Design review of a nanobody against bacterial citrate lyase acyl carrier protein

The target, citrate lyase acyl carrier protein, has the sequence: MTIKKPAKCGTLESNDIFLMVTPNEHGIEIDLESSVMQQFGNRIKEVIENKLKDLGINNIKVVAQDKGALDYTIEARVETAIKRGMM

The starting nanobody (VHH) is: QVQLQESGGGLVQPGGSLRLSCAASGTILEDHLLGWYRQAPGKERELVASILTDDDTDYAESVEGRFTISRDNVKNTLYLQMNSLKPEDTAMYYCRDFNSGSWGQGTQVTVSS

This is the structural model for those sequences.
Amino acid sequence: MTIKKPAKCGTLESNDIFLMVTPNEHGIEIDLESSVMQQFGNRIKEVIENKLKDLGINNIKVVAQDKGALDYTIEARVETAIKRGMM
Amino acid sequence: QVQLQESGGGLVQPGGSLRLSCAASGTILEDHLLGWYRQAPGKERELVASILTDDDTDYAESVEGRFTISRDNVKNTLYLQMNSLKPEDTAMYYCRDFNSGSWGQGTQVTVSS
């Protein structure tokens, strides 16, 4: 399952993550930049991927800019972006 | 196949303005997610502006109110208008087409007295 159209959620502000999502037919592709990339980049990708799978999304391209978002913020942004991409 | 070419960088004094251009070939930018990134020496690359539609843009806090992203679909070109430039804006600037994943080669912006 994938989204129908490009969508975005979040902001480029401190303590937030900005997500842009586009349809993709070749699995989950996550391109992440983060202010805490070296320390937490793998964890952030894992949170995004797990939330996508929980929502039944198996094919999507995600481009994300993180400025230190908490895990639950990341999950909420993913869910909203997917809902917007399904509309 | 997709090629993005930035231009318009240069040396400018604090308070000055520059307009960056990103011309595309091999793809049509209309309806694409597009953005401008910058990378200063020794720092990580950061997204400074993005555009989904002409009315749906996002900016980093450090540039909001000073930078404006736009596109010209006739010319197939993405722009970044940079006003009130500060030394902290000194960086290599890159355009990106998120739909294809393509990057430009970059244009240097140097803000120095």

The site lies mostly on the target's strands, where hydrophobic F18, M20 and V63 sit among charged K8, D31, E33 and K61. In the starting binder, L33 of CDR1 rests on target M20, while D56 and D58 of CDR2 form salt bridges with target K8. In CDR3, R96 pairs with target D31 and F98 covers target M20 and V63. From the framework, R45 pairs with target E33 and L47 lies against target L12 and F18.

Numbering runs sequentially along each chain, not by an antibody scheme, and residues belong to the binder unless marked as the target's. Each variant is built on the best design so far, called the parent, and compared with it. All structures and binding effects described here are computed, and none has been measured.

The first variant combines L52->I, D56->Y and R96->Q, and is a far poorer predicted binder. In the parent, L52 leans on target K8, D56 pairs with that lysine, and R96 pairs with target D31. The variant cannot be placed reliably on the target, so its contacts are unknown. Removing complementary charges from both CDR2 and CDR3 is a plausible cause.

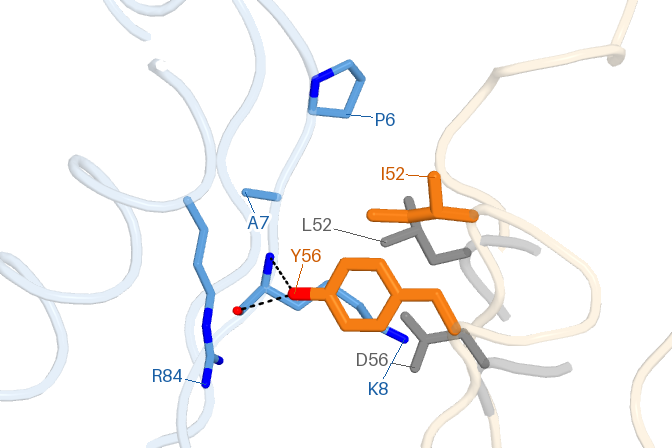
L52->I and D56->Y beside target P6, A7, K8 and R84, with old side chains in gray, new ones in orange and target residues in blue. These views use one predicted model apiece and draw its polar contacts as dashes; the text follows the consensus of the predictions, so the two can differ.

L33->W on its own leaves predicted binding about the same. The leucine reaches only target M20, whereas tryptophan also spreads over target P6, A7 and K8. Meanwhile L52 loses its contact with target K8, which may offset the added surface. The starting design remains the parent.

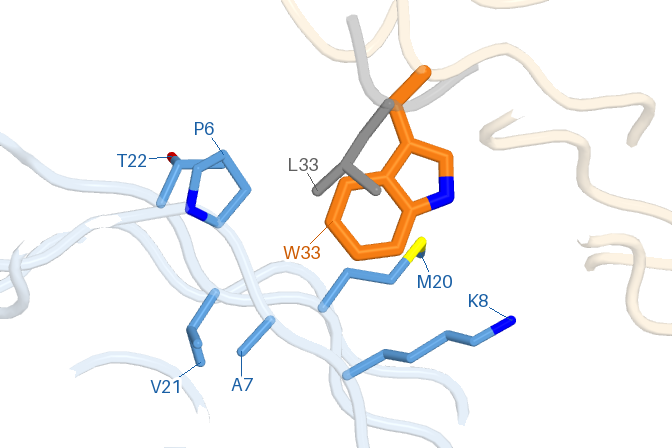
L33->W with target P6, A7, K8, M20, V21 and T22.

With I28->T, L33->W and G101->W together, the design comes out ahead in the prediction. Position 28 has no lasting contact before or after, and W33 covers the same patch as in the previous variant. Where G101 only grazes target K61, W101 lies against target D31, K61 and V63, and R96 is no longer close to the like charge of that lysine. Since L33->W alone is neutral, the new CDR3 ring is the likeliest source of the gain, though it is not isolated. All three replacements carry forward.

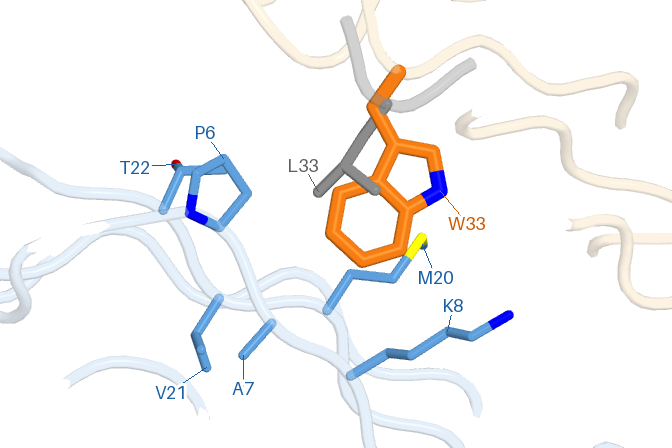
The L33->W replacement of this variant, facing target P6, A7, K8, M20, V21 and T22.

D56->S, D58->R and F98->M are together predicted to weaken binding greatly. The parent's aspartates both pair with target K8, and F98 covers target M20 and V63. No dependable model of the new complex emerges. Removing both acids and putting a positive charge near the lysine is probably unfavorable, but the methionine's share cannot be separated.

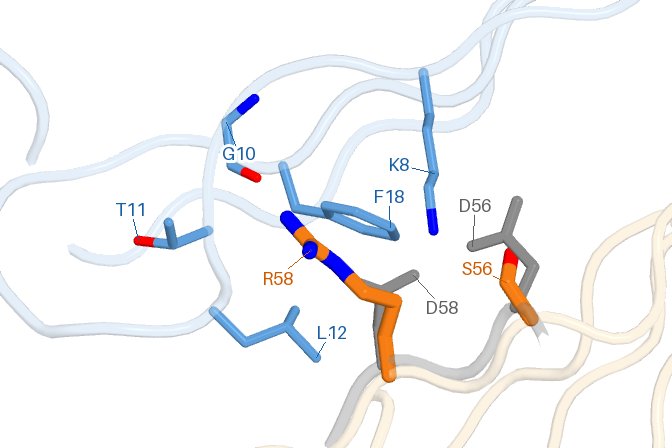
D58->R and D56->S, overlaid on the parent's pose, with target K8, G10, T11, L12 and F18.

W33->F gives a better predicted binder. The smaller ring keeps target P6, K8 and M20 and gives up target A7. Around it, L47 gains target M20, L52 gains target P6, and F98 forms a backbone hydrogen bond with target T22, although E46 loses a salt bridge to target K67 and L47 its packing against target Q65. Phenylalanine may let its neighbors settle more comfortably onto the strands. This variant becomes the parent.

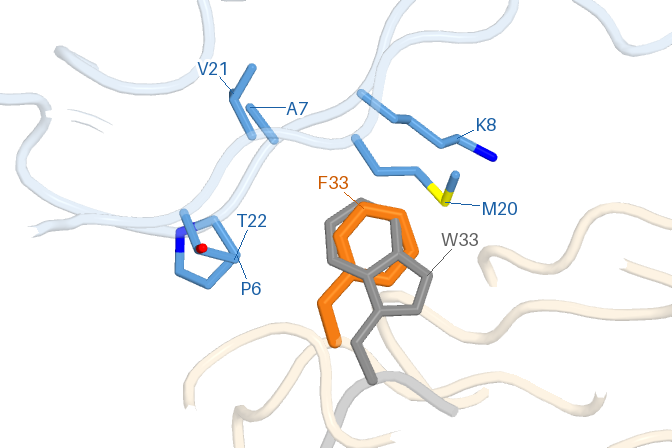
W33->F among target P6, A7, K8, M20, V21 and T22.

For D56->T, R96->Y and F98->P, the predicted effect is strongly negative. These replacements remove the charges that pair with target K8 and D31, along with the ring over target M20 and V63. Proline also restricts the backbone at a position that hydrogen bonds to target T22. Any of these could matter, as the variant's position on the target is uncertain.

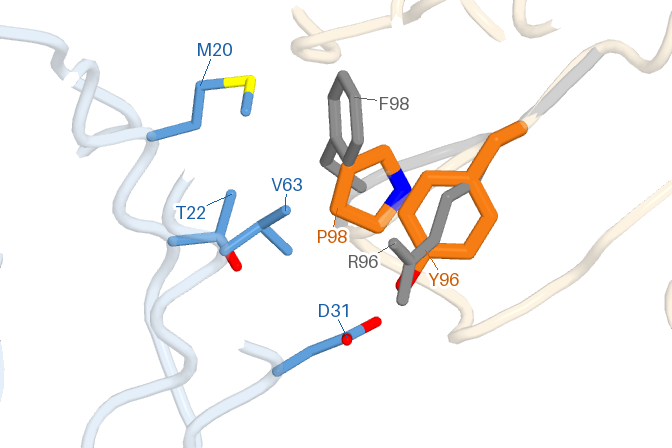
F98->P and R96->Y, superimposed on the parent's pose, near target M20, T22, D31 and V63.

Y59->V with F98->V is predicted to strengthen binding. Either residue at position 59 merely brushes target L12. At position 98, valine keeps target V63 and trades packing against target M20 for target T22, without the earlier backbone hydrogen bond. R96 now nestles against target D31 and V63, and F33 reaches target A7. A smaller residue at 98 may help CDR3 fit, though V59 could also contribute. Both replacements pass into the new parent.

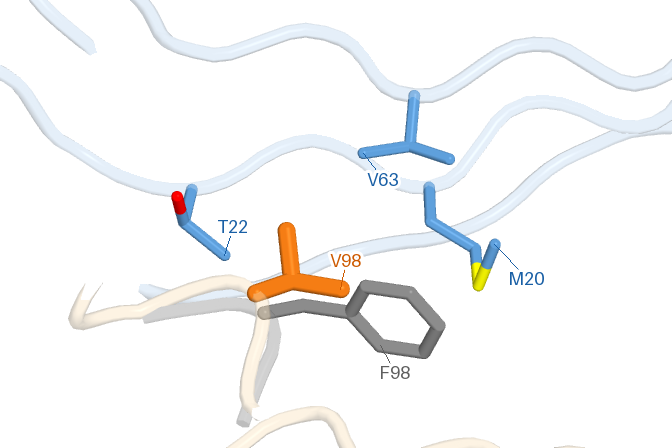
F98->V next to target M20, T22 and V63.

The variant with D58->H, R96->F and N99->T comes out far behind in the prediction. In the parent, D58 and R96 form salt bridges with target K8 and D31 respectively, while N99 touches target T22 and makes a backbone hydrogen bond to target K61. There is no trustworthy bound structure to compare, but the loss of charge pairing in both loops is again a reasonable suspect.

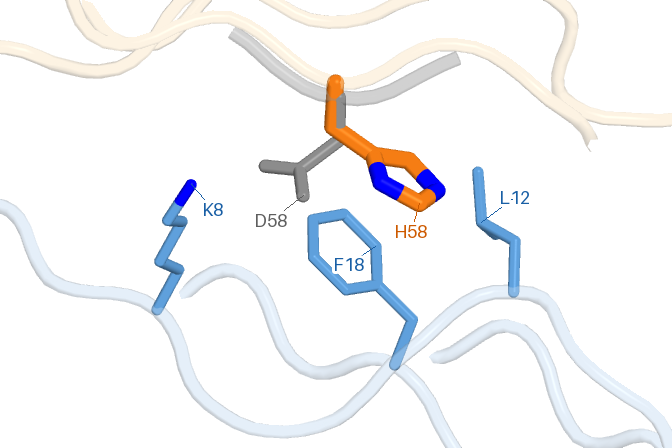
D58->H, placed on the parent's pose, with target K8, L12 and F18.

Combining D58->Y and V98->I makes a much poorer predicted binder. Tyrosine keeps target F18, contacts target L12 and hydrogen bonds to its backbone, and isoleucine adds target M20 to the valine's contacts. However, the salt bridge from position 58 to target K8 disappears, as do the L52 contact with that lysine and the L47 backbone hydrogen bond to target Q65. The new hydrophobic contacts apparently cannot make up for these losses.

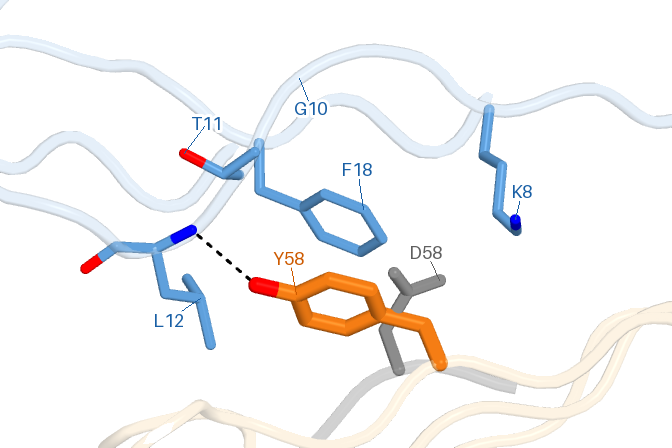
D58->Y beside target K8, G10, T11, L12 and F18.

The reversal F33->W has a large negative predicted effect. Tryptophan covers the same target P6, A7, K8 and M20, and adds a hydrogen bond to the backbone of target A7. Elsewhere D56 gains packing against target K8, but L52 loses that residue, L47 loses target M20 and R96 loses target V63. As in the earlier comparison of these rings, the bulkier one seems to fit at its neighbors' expense.

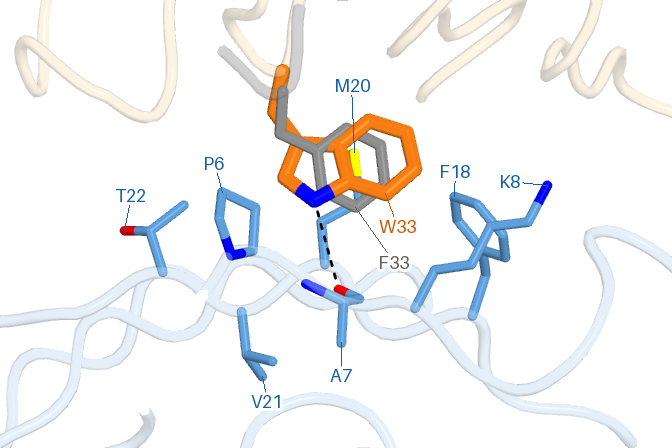
F33->W against target P6, A7, K8, F18, M20, V21 and T22.

T53->D, in CDR2, is predicted to weaken binding. Neither residue holds a stable contact with the target, so direct contacts do not explain the result. The effect may come from a shift of the binder: E44 picks up target M37 and Q38 and S50 picks up target F18, while F33, L47 and L52 lose target K8, M20 and P6 respectively.

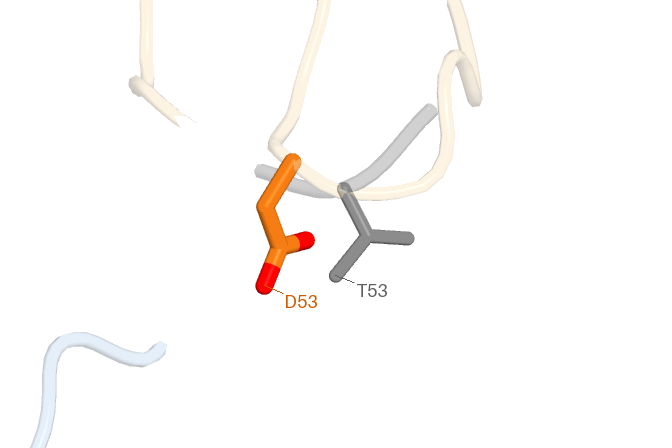
T53->D, with no target residue near enough to draw.

D56->L comes out behind in the prediction. Leucine can lie along target K8 but cannot form the aspartate's salt bridge, and no other contact changes. This single replacement suggests that pairing with the lysine's charge is worth more here than nonpolar contact with its side chain.

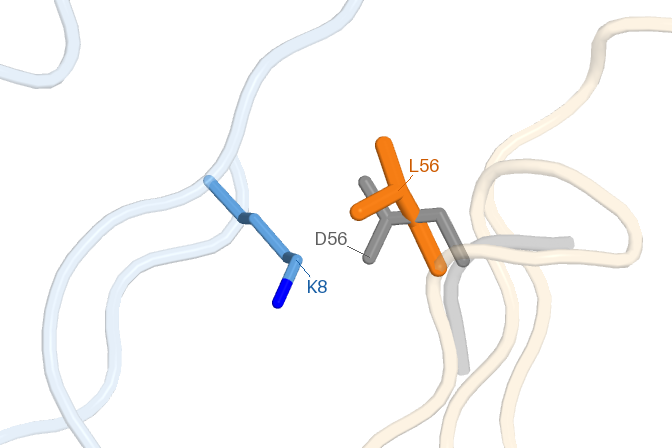
D56->L and target K8.

Restoring two starting residues through V98->F and W101->G yields a poorer predicted binder. W101 spans target E29, D31, K61, V62 and V63, and glycine leaves only a glancing contact with target K61. F98 exchanges target T22 for target M20, and R96 loses its packing against target D31 and again sits near the positive charge of target K61. The result fits a useful role for the tryptophan, but the two reversions are not separated.

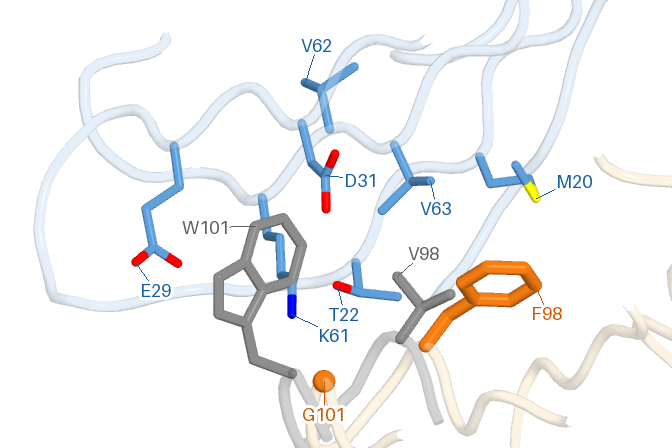
V98->F and W101->G with target M20, T22, E29, D31, K61, V62 and V63.

The set F33->T, D56->R and N99->G is predicted to weaken binding sharply. Threonine retains only target M20 from the ring's patch. Arginine puts a like charge beside target K8 in place of a salt bridge, and glycine gives up target T22 and the backbone hydrogen bond to target K61. All three CDRs lose something, so the cost may well be shared.

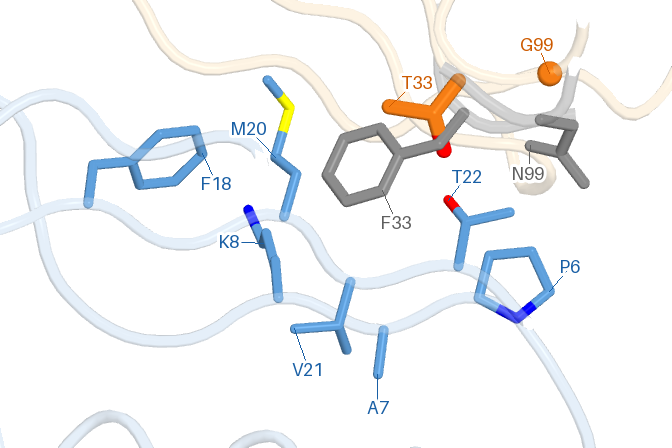
F33->T and N99->G, shown with target P6, A7, K8, F18, M20, V21 and T22.

D58->I alone is a far poorer predicted binder than the parent. Isoleucine still meets target F18 but has neither the salt bridge nor the packing with target K8, and L52 also loses the lysine. Despite the aromatic neighbor on the target, the main job of position 58 appears to be engaging that charge.

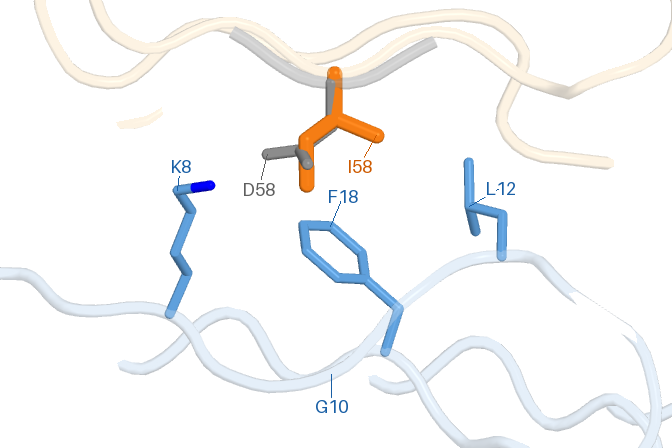
D58->I near target K8, G10, L12 and F18.

When F33->T is made by itself, the predicted effect is negative. The short polar side chain keeps target M20 but no longer reaches target P6, A7 or K8. L47, R96 and V98 also lose packing, which new contacts from S50 to target M20 and from V98 to target K61 do not seem to offset. Threonine looks too small for a patch that phenylalanine fills.

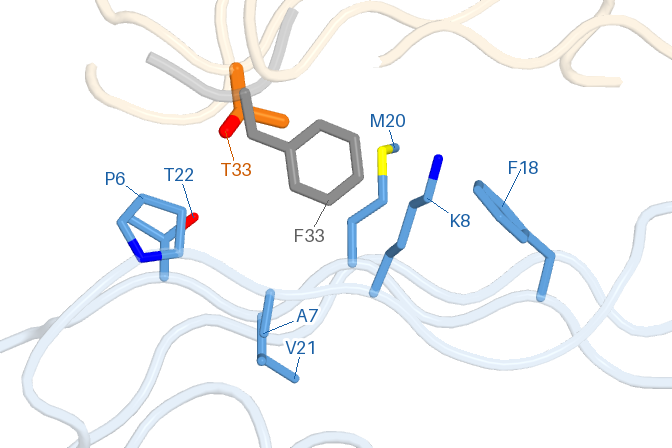
F33->T facing target P6, A7, K8, F18, M20, V21 and T22.

A variant carrying D58->N, V59->Y and V98->F comes out far behind in the prediction. Asparagine preserves the packing with target K8 and F18, but offers the lysine a neutral hydrogen bond in place of a salt bridge. The other two replacements undo an earlier favorable pair, with Y59 scarcely meeting target L12 and F98 moving from target T22 to target M20. Both the lost charge and the reversions probably contribute.

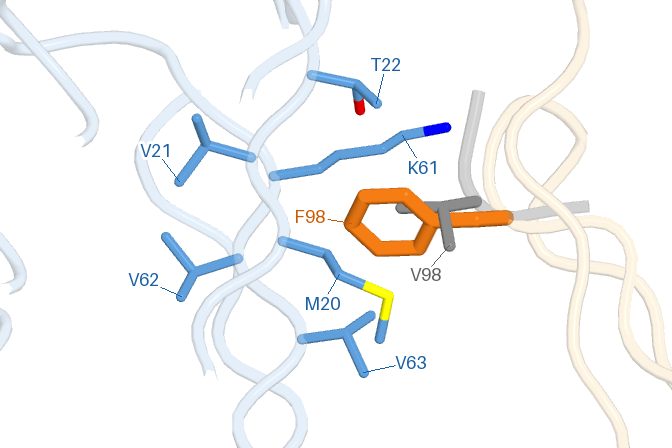
V98->F among target M20, V21, T22, K61, V62 and V63.

D58->E is predicted to weaken binding. Glutamate keeps the charge, yet it lies against target L12 and F18 and makes no salt bridge with target K8. L52 loses the lysine too, and W101 loses target V62. The penalty is smaller than with isoleucine, which suggests that negative charge helps but that aspartate's shorter length is what positions it for pairing.

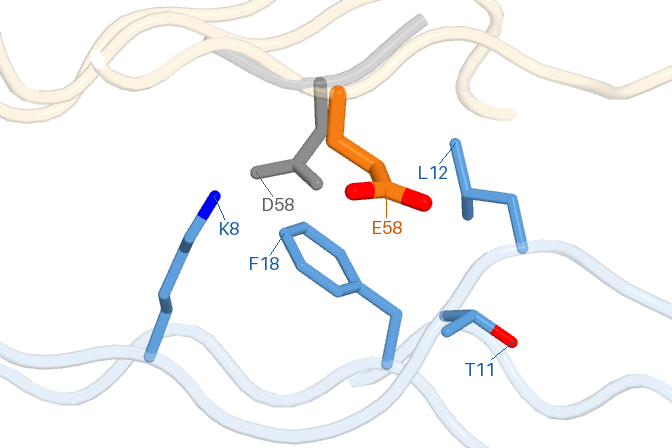
D58->E with target K8, T11, L12 and F18.

R96->N produces a poorer predicted binder. Arginine pairs with target D31 and lies against both it and target V63, whereas asparagine only skims the valine. R45 forms a salt bridge and W103 a hydrogen bond with target D31, and V98 gains target M20, but these apparently do not replace the long, charged side chain. The parent is retained.

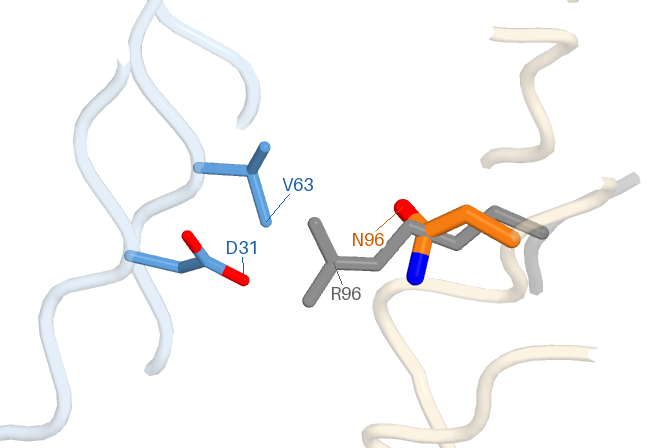
R96->N beside target D31 and V63.

The best design overall is the parent established by Y59->V with F98->V. Relative to the start it carries I28->T, L33->F, Y59->V, F98->V and G101->W, and it is a far better predicted binder with a confidently modelled interface. Its sequence is: QVQLQESGGGLVQPGGSLRLSCAASGTTLEDHFLGWYRQAPGKERELVASILTDDDTDVAESVEGRFTISRDNVKNTLYLQMNSLKPEDTAMYYCRDVNSWSWGQGTQVTVSS

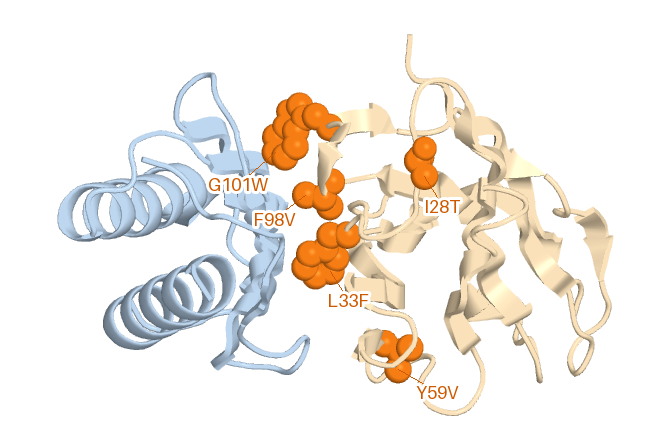
The whole final complex, with the target in pale blue, the binder in pale orange and the side chains that differ from the start as orange spheres.

Against this target, the predictions favor matched charges around a well-fitted hydrophobic center. Target K8 is best served by aspartates at both 56 and 58, where even glutamate at 58 falls short, and target D31 by arginine at 96. Single replacements support each of these choices. The modelled interface also includes R45 paired with target E33, L47 over target L12, F18 and M20, L52 along target P6, A7 and K8, and N99 at target T22 and K61, although none of these is tested alone.

At position 33 the predictions prefer phenylalanine, which covers target P6, A7, K8 and M20, to either the larger tryptophan or the smaller threonine. In CDR3 they favor a compact valine at 98 and a broad tryptophan at 101 around target V63, with the caveat that both arrive alongside other replacements. The changes to avoid are neutralizing or reversing the paired charges, introducing an acid at 53, and adding bulk that gains local contacts while displacing those of L47, L52 or R96.